# Nanobody designs against a bacterial HicB-like antitoxin domain-containing protein

Target sequence: MAAKKIATQRYNIIYRPEPEGGFTVLVPSLPGCITWGKTLPEAKKMAIEAIRLYIETLQEAGEAAPQDAEVLASSVDVPVVSNKNNRKPALSHA

Starting nanobody (both chains are numbered sequentially): QVQLQESGGGLVQAGGSLRLSCAASGTTFRIFLMGWYRQAPGKERELVAGIFINGYTVYADSVKSRFTISRDNAKNTVYLQMNSLKPEDTAVYYCAAATERRYEFAYWGQGTQVTVSS

Predicted structure:
């Protein structure tokens, strides 16, 4: 029986809350796969559907789909200089 | 309902160029992916090129470096610049689209004939 086999592949996604509401979804391994949803569950659903089409289109073009390796995410705090309002009048010119 | 209208096909000598256009109308949803497919007589339809909403492109190996796909999101229009045309590029070229509402190629144009003579 030659039925089409559906294999599950993992892709990491990043949610970006938008100032006007909703969430943009970015897929780092798939450039151009950018979606949006009003809620996190909706955004995840839209991302799954968009990723599927993206991968299928690459396959039709004869390209291998990028594989998503395990990704570690972190945050860093970066000190930056303040604007001019932190400037002390006399001593800052010395 | 999305409607796609192709234009720009025709007859051209081998080595020549053509530029195809496909305008999408009838929707307020953004077009996630637009693509060109082609079908020669007696052959299966095949993907030629695709372009995603952010401008990322994909090309079939047979047309890489010769064809360039581009899009104007404000007009919902996609273009296919075809250079260095060969007789094997002869086919009916179809525009297809997937919207952000429906992530599948659900909308197709009627096709435009491209004929490349040797």
């Amino acid at each position: 029986m030659a039925a089409k086999k559906i294999a599950t592949q993992r892709y990491n996604i990043i949610y970006r809350p938008e100032p006007e509401g909703g969430f943009t979804v970015l897929v780092p391994s798939l450039p151009g796969c950018i979606t949006w949803g009003k809620t996190l569950p909706e955004a995840k659903k839209m991302a799954i559907e968009a990723i599927r089409l993206y991968i299928e289109t690459l396959q039709e073009a004869g390209e291998a789909a990028p594989q998503d390796a395990e990704v570690l995410a972190s945050s860093v705090d970066v000190p930056v200089v303040s604007n001019k309002n932190n400037r002390k009048p006399a001593l800052s010119h010395a | 309902q999305v409607q796609l209208q192709e234009s720009g096909g025709g007859l051209v000598q081998a080595g020549g160029s053509l530029r195809l256009s496909c305008a999408a109308s009838g929707t307020t949803f953004r077009i996630f992916l637009m693509g060109w497919y082609r079908q020669a007589p007696g052959k299966e339809r095949e993907l030629v090129a695709g372009i995603f909403i952010n401008g990322y492109t994909v090309y079939a190996d047979s047309v890489k470096s010769r064809f360039t796909i581009s899009r104007d999101n404000a007009k919902n229009t996609v273009y296919l610049q075809m250079n260095s045309l060969k007789p094997e590029d002869t086919a009916v070229y179809y525009c297809a689209a997937a919207t952000e509402r429906r992530y599948e190629f659900a909308y197709w144009g009627q096709g435009t004939q491209v004929t490349v003579s040797s």

All structures and outcomes here are computed predictions, not measurements.

## 1. Phe32→Ile + Tyr56→Ile

Engineered into the starting nanobody, Phe32→Ile + Tyr56→Ile loosens predicted binding. Originally, Phe32 in CDR1 rests against target Cys33, Ala50 and Leu53, and Tyr56 in CDR2 against target Pro31 and Tyr54. The variant has no reliable pose, and the substitutions' effects cannot be separated. The starting nanobody remains the current lead.

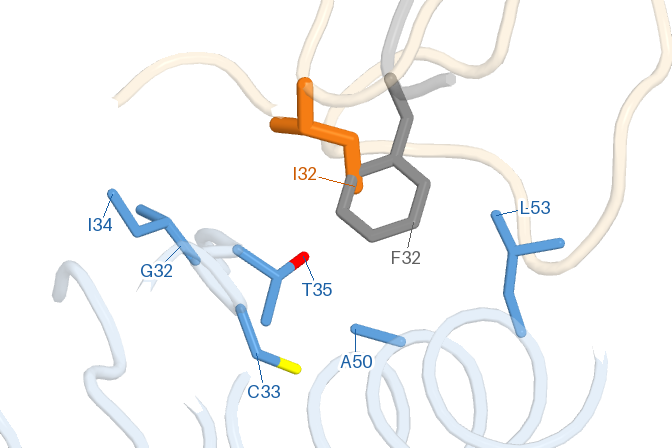
Phe32→Ile near target Cys33, Ala50 and Leu53, with the old side chain gray, the new one orange and target residues blue. These views use one predicted model apiece and draw its polar contacts as dashes; only those that persist from model to model count as bonds in the text.

## 2. Phe32→Tyr

For Phe32→Tyr, predicted affinity improves over the current lead. The ring still meets target Cys33, Ala50 and Leu53, and now hydrogen-bonds to the Ala50 backbone. The added hydroxyl probably supplies a polar anchor without sacrificing hydrophobic packing. This design becomes the current lead.

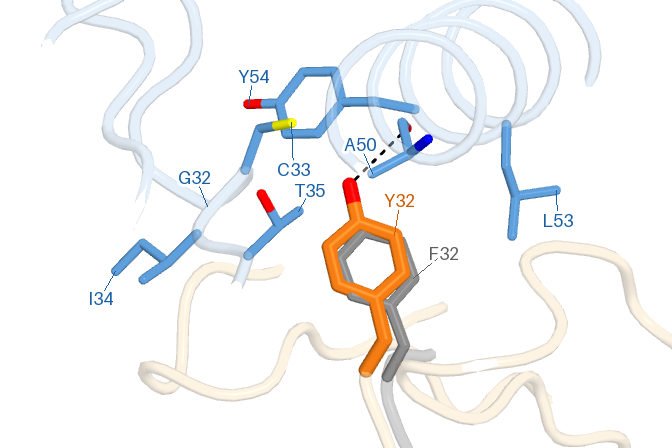
Phe32→Tyr beside target Cys33, Ala50 and Leu53.

## 3. Tyr59→Leu + Arg101→Tyr + Tyr103→Trp

With Tyr59→Leu + Arg101→Tyr + Tyr103→Trp, modelled binding deteriorates sharply, and the complex cannot be placed reliably. In the lead, Tyr59 (CDR2) only grazes the target and Arg101 (CDR3) has no consistent contact, whereas Tyr103 (CDR3) covers target Thr35, Met46, Glu49 and Ala50. Tryptophan may be too bulky there, though it is not tested alone. All three are dropped.

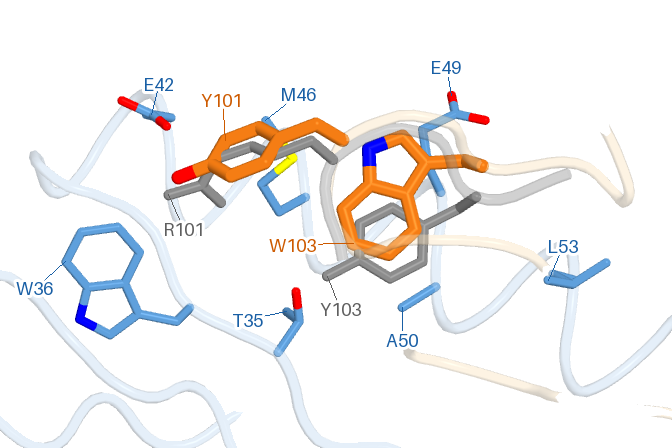
Tyr103→Trp and Arg101→Tyr near target Thr35, Trp36, Met46 and Glu49.

## 4. Phe52→Val

Changing the binder by Phe52→Val brings a large decline in expected binding. Phe52, in CDR2, lies against target Gly32 and Tyr54; with valine, no dependable pose emerges. A short, branched side chain probably cannot span the surface the ring covers. Phenylalanine stays.

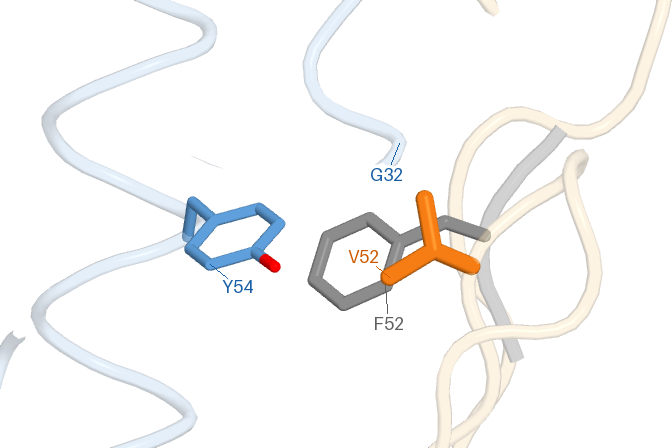
Phe52→Val with target Gly32 and Tyr54.

## 5. Tyr103→Phe + Phe105→Trp

Introducing Tyr103→Phe + Phe105→Trp tightens predicted binding. Phe103 keeps the contacts with target Thr35, Met46, Glu49 and Ala50, so the hydroxyl appears dispensable. Nearby in CDR3, position 105 trades packing against target Leu53 for a hydrogen bond to target Thr57, something tryptophan's indole NH can offer. Either substitution could be responsible, and both enter the current lead.

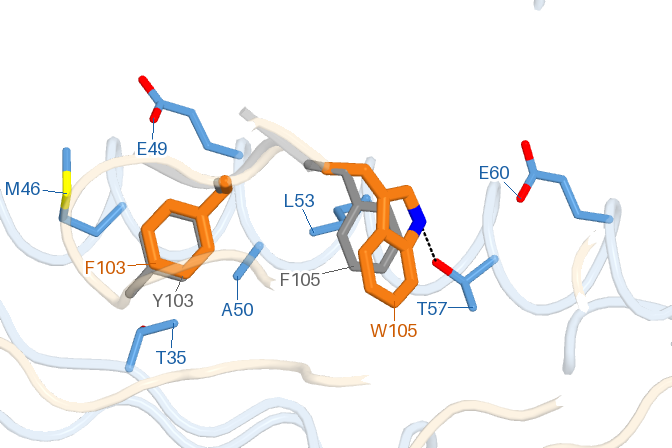
Tyr103→Phe and Phe105→Trp near target Met46, Ala50, Leu53 and Thr57.

## 6. Phe29→Ser + Tyr56→Asn

Computed affinity for Phe29→Ser + Tyr56→Asn falls below the current lead's. Position 29, in CDR1, makes no lasting contact in either form. Asn56 still touches target Pro31 and hydrogen-bonds to its backbone, but loses target Tyr54, while binder Asn54 shifts from target Ile34 to Gly32. The new bond apparently does not offset the other changes, and the pair is set aside.

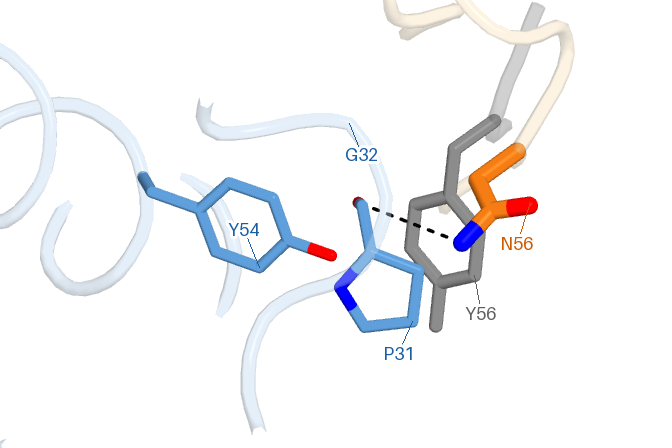
Tyr56→Asn beside target Pro31, Gly32 and Tyr54.

## 7. Ala98→Pro

With Ala98→Pro, predicted binding worsens greatly. Ala98, near the start of CDR3, only brushes target Leu53, so lost contact hardly explains why the variant has no credible pose. Proline restricts the backbone and removes its NH, which may distort the loop. Alanine stays.

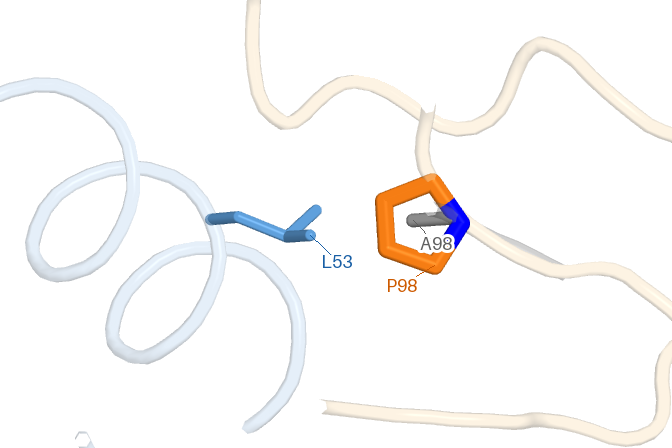
Ala98→Pro next to target Leu53.

## 8. Phe29→Ser + Asn54→Gly + Glu100→Asp

The binder receives Phe29→Ser + Asn54→Gly + Glu100→Asp, and expected binding improves. Position 29 still has no stable contact, and CDR3 position 100 skims target Met46 before and after. In CDR2, Asn54's packing against target Ile34 gives way to a main-chain hydrogen bond between Gly54 and target Gly32, and binder Phe52 additionally reaches target Thr57. Glycine's flexibility may let the loop settle closer, though its contribution is not isolated. All three carry forward.

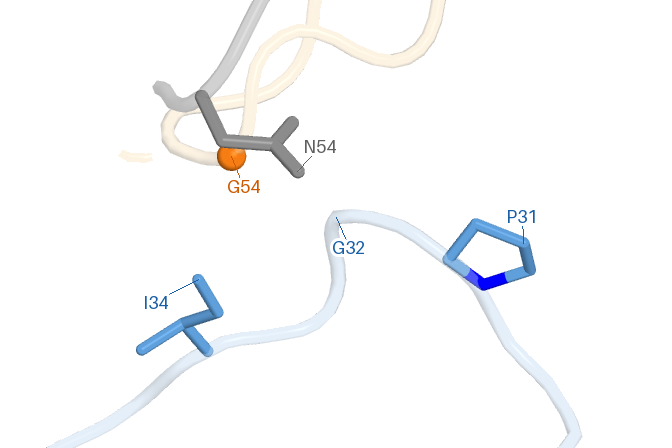
Asn54→Gly alongside target Pro31, Gly32 and Ile34.

## 9. Tyr56→Gly + Asp100→Glu

Built into the current lead, Tyr56→Gly + Asp100→Glu strengthens modelled binding. Gly56 gives up the ring's packing against target Pro31 and Tyr54, only grazing Pro31 and Gly32, so an aromatic is not essential here. The restored Glu100 packs against target Thr35 and hydrogen-bonds to it. Its extra length may help, but the earlier Glu100 lacked this bond, so the surrounding loops probably matter too. Both substitutions are kept.

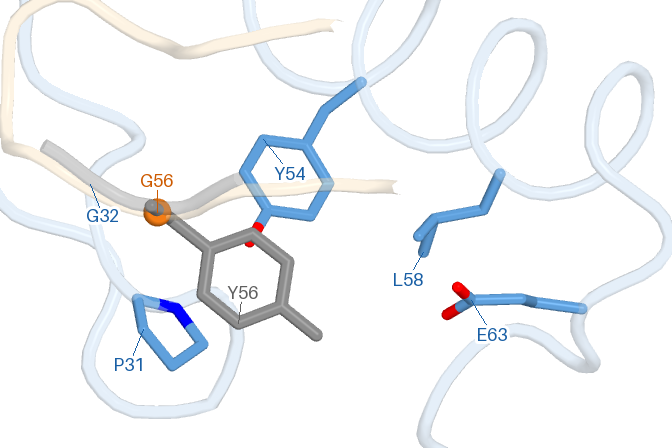
Tyr56→Gly near target Pro31, Gly32 and Tyr54.

## 10. Phe52→Leu

Predicted affinity for Phe52→Leu drops far below the current lead's. Phe52 by now contacts target Gly32, Tyr54 and Thr57, and leucine, like valine, yields no trustworthy pose. Hydrophobicity alone seems insufficient; the site probably favors a broad, flat ring. The lead is unchanged.

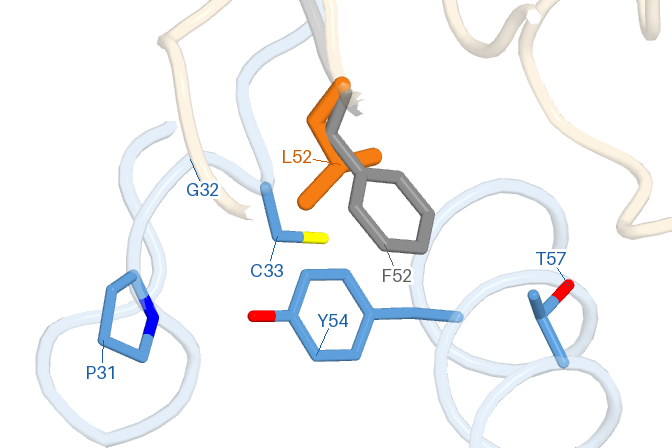
Phe52→Leu, overlaid on the earlier design's pose, with target Gly32, Tyr54 and Thr57.

## 11. Leu33→Ala + Glu100→Pro + Trp105→Leu

With Leu33→Ala + Glu100→Pro + Trp105→Leu, computed binding deteriorates steeply, and the pose is uncertain. In the lead, Leu33 (CDR1) sits against target Leu53 and Thr57, Glu100 bonds to target Thr35, and Trp105 now makes only glancing contact. Alanine offers less hydrophobic surface and proline cannot replace glutamate's side-chain bonding, so several causes are plausible. None is adopted.

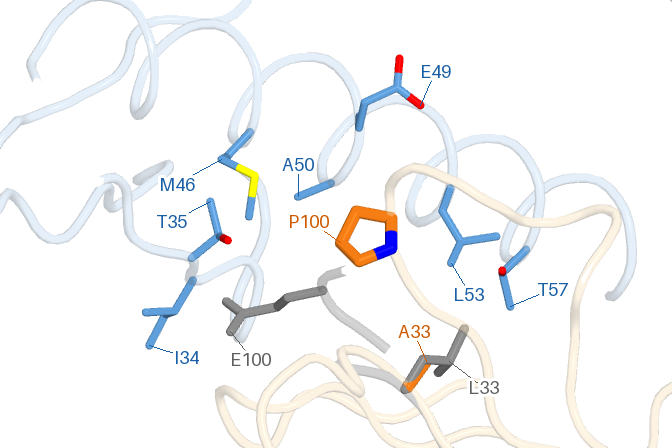
Glu100→Pro and Leu33→Ala, overlaid on the earlier design's pose, near target Thr35, Leu53 and Thr57.

## 12. Arg30→Lys + Phe52→Leu + Phe103→Leu

Making Arg30→Lys + Phe52→Leu + Phe103→Leu causes a large decline in expected binding, with no reliable pose. In the lead, Arg30 (CDR1) merely skirts target Ile34, Thr35 and Trp36, while Phe103 covers target Met46, Glu49, Ala50 and Leu53. Phe52→Leu is already highly damaging alone, so this design reveals little about the other two substitutions. It is discarded.

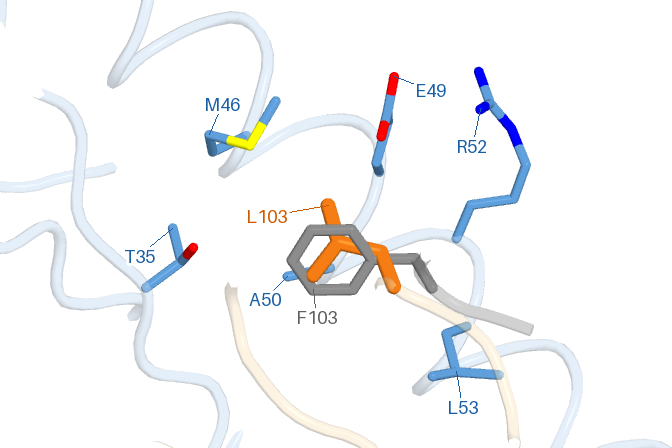
Phe103→Leu among target Met46, Glu49, Ala50 and Leu53.

## 13. Glu104→Val

Placed in the current lead, Glu104→Val weakens predicted binding. Glu104, in CDR3, lightly touches target Arg52 and Leu53; valine brushes only Leu53. The neighboring binder Phe103 also loses its backbone hydrogen bond to target Arg52. The acidic side chain may help hold that positively charged arginine near the loop. Glutamate stays.

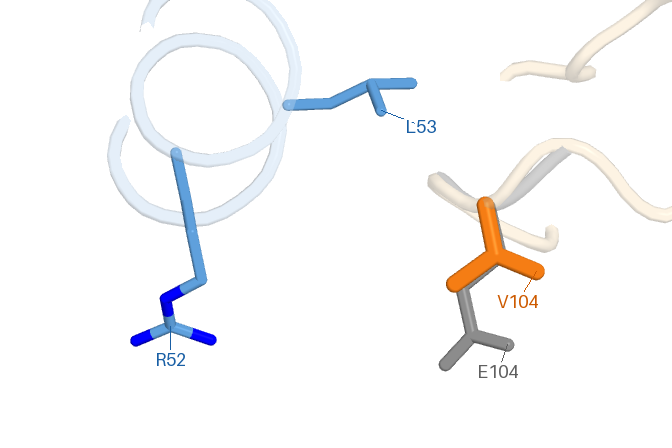
Glu104→Val beside target Arg52 and Leu53.

## 14. Val58→Thr + Phe103→Pro + Trp105→Arg

Modelled affinity for Val58→Thr + Phe103→Pro + Trp105→Arg is far lower than the current lead's. In CDR2, Thr58 keeps valine's contact with target Leu58, reaches target Ala61 and hydrogen-bonds to target Glu63. Pro103 retains target Glu49 and Ala50 but loses Met46, Leu53 and the bond to Arg52, and Arg105 finds no stable partner.

Elsewhere, the bond from binder Gly54 to target Gly32 and the salt bridge from binder Lys64 to target Glu63 disappear. New contacts, including binder Arg101 against target Trp36, apparently cannot compensate for this broad rearrangement. The lead stands.

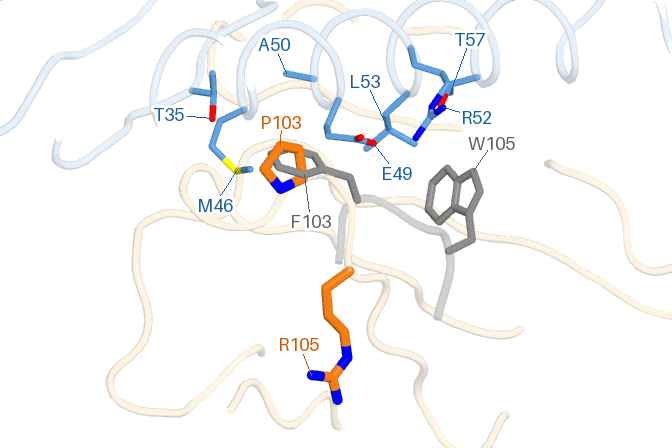
Phe103→Pro and Trp105→Arg near target Met46, Glu49, Arg52 and Leu53.

## 15. Gly54→Ile + Glu100→Tyr + Phe103→Asn

With Gly54→Ile + Glu100→Tyr + Phe103→Asn, predicted binding falls heavily, and no convincing pose remains. Isoleucine may crowd the main-chain approach to target Gly32, tyrosine replaces the carboxylate near target Thr35, and small, polar asparagine seems poorly suited to target Met46, Ala50 and Leu53. Their separate effects are unknown, and none is retained.

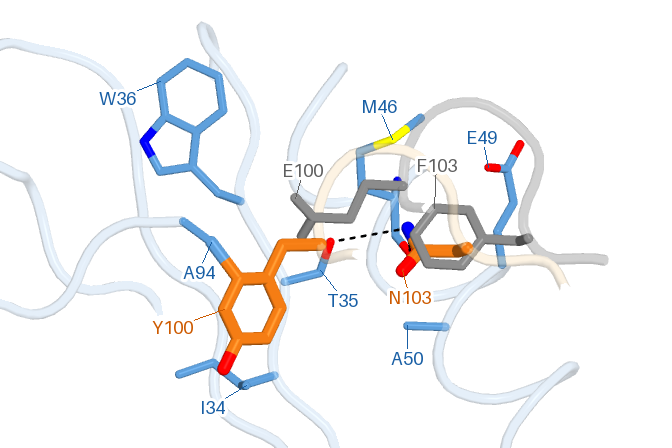
Phe103→Asn and Glu100→Tyr near target Thr35, Met46, Glu49 and Ala50.

## 16. Leu33→Gly + Gly54→Arg

Applying Leu33→Gly + Gly54→Arg leads to a large decline in computed binding. Binder Gly33 loses leucine's packing against target Leu53 and Thr57, and Arg54 leans on target Ile34 instead of bonding to the Gly32 backbone. Binder Tyr32 and Phe52 also lose target Cys33 and Gly32, respectively, suggesting that both loops shift. Despite some new packing elsewhere, the pair is dropped.

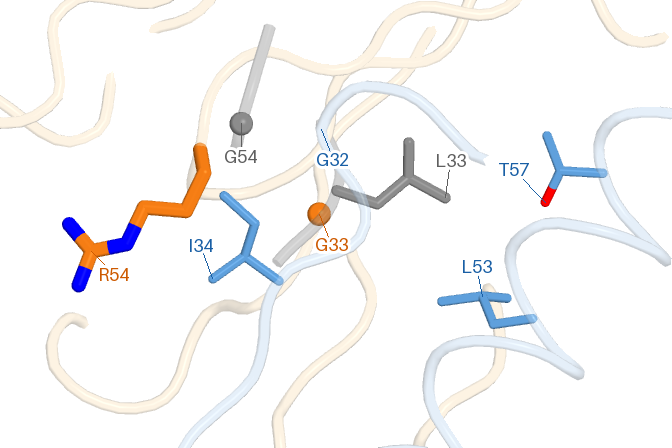
Gly54→Arg and Leu33→Gly with target Gly32, Ile34, Leu53 and Thr57.

## What the predictions favor

Design 9 is the best overall, with a confidently modelled interface and far better predicted binding than the start. It carries Phe29→Ser + Phe32→Tyr + Asn54→Gly + Tyr56→Gly + Tyr103→Phe + Phe105→Trp.

Final sequence: QVQLQESGGGLVQAGGSLRLSCAASGTTSRIYLMGWYRQAPGKERELVAGIFIGGGTVYADSVKSRFTISRDNAKNTVYLQMNSLKPEDTAVYYCAAATERRFEWAYWGQGTQVTVSS

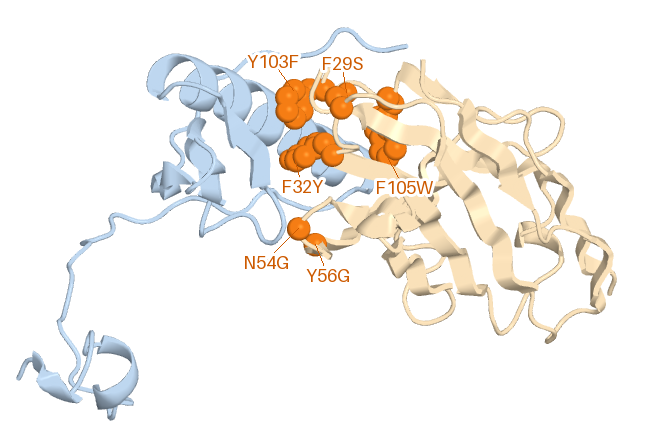
The final complex, with the target pale blue, the binder pale orange and side chains that differ from the start as orange spheres.

The predictions favor aromatic and hydrophobic cover along the target's helical surface from Met46 to Thr57, supplied by binder Tyr32, Leu33, Phe52 and Phe103. Single substitutions support tyrosine at 32, phenylalanine at 52 and glutamate at 104. Combined substitutions suggest glycine at 54, for main-chain pairing with target Gly32, and glutamate at 100, facing target Thr35.

Binder Tyr37, Leu47, Val58 and Lys64 complete the interface along target Leu58 to Glu63. Tyr37 hydrogen-bonds to target Glu60 and Lys64 forms a salt bridge with target Glu63, though neither is varied.

The predictions disfavor valine or leucine at binder position 52, proline at 98 and valine at 104. Shrinking Leu33, enlarging Gly54 and removing the ring at 103 also warrant caution, although each appears only alongside other substitutions.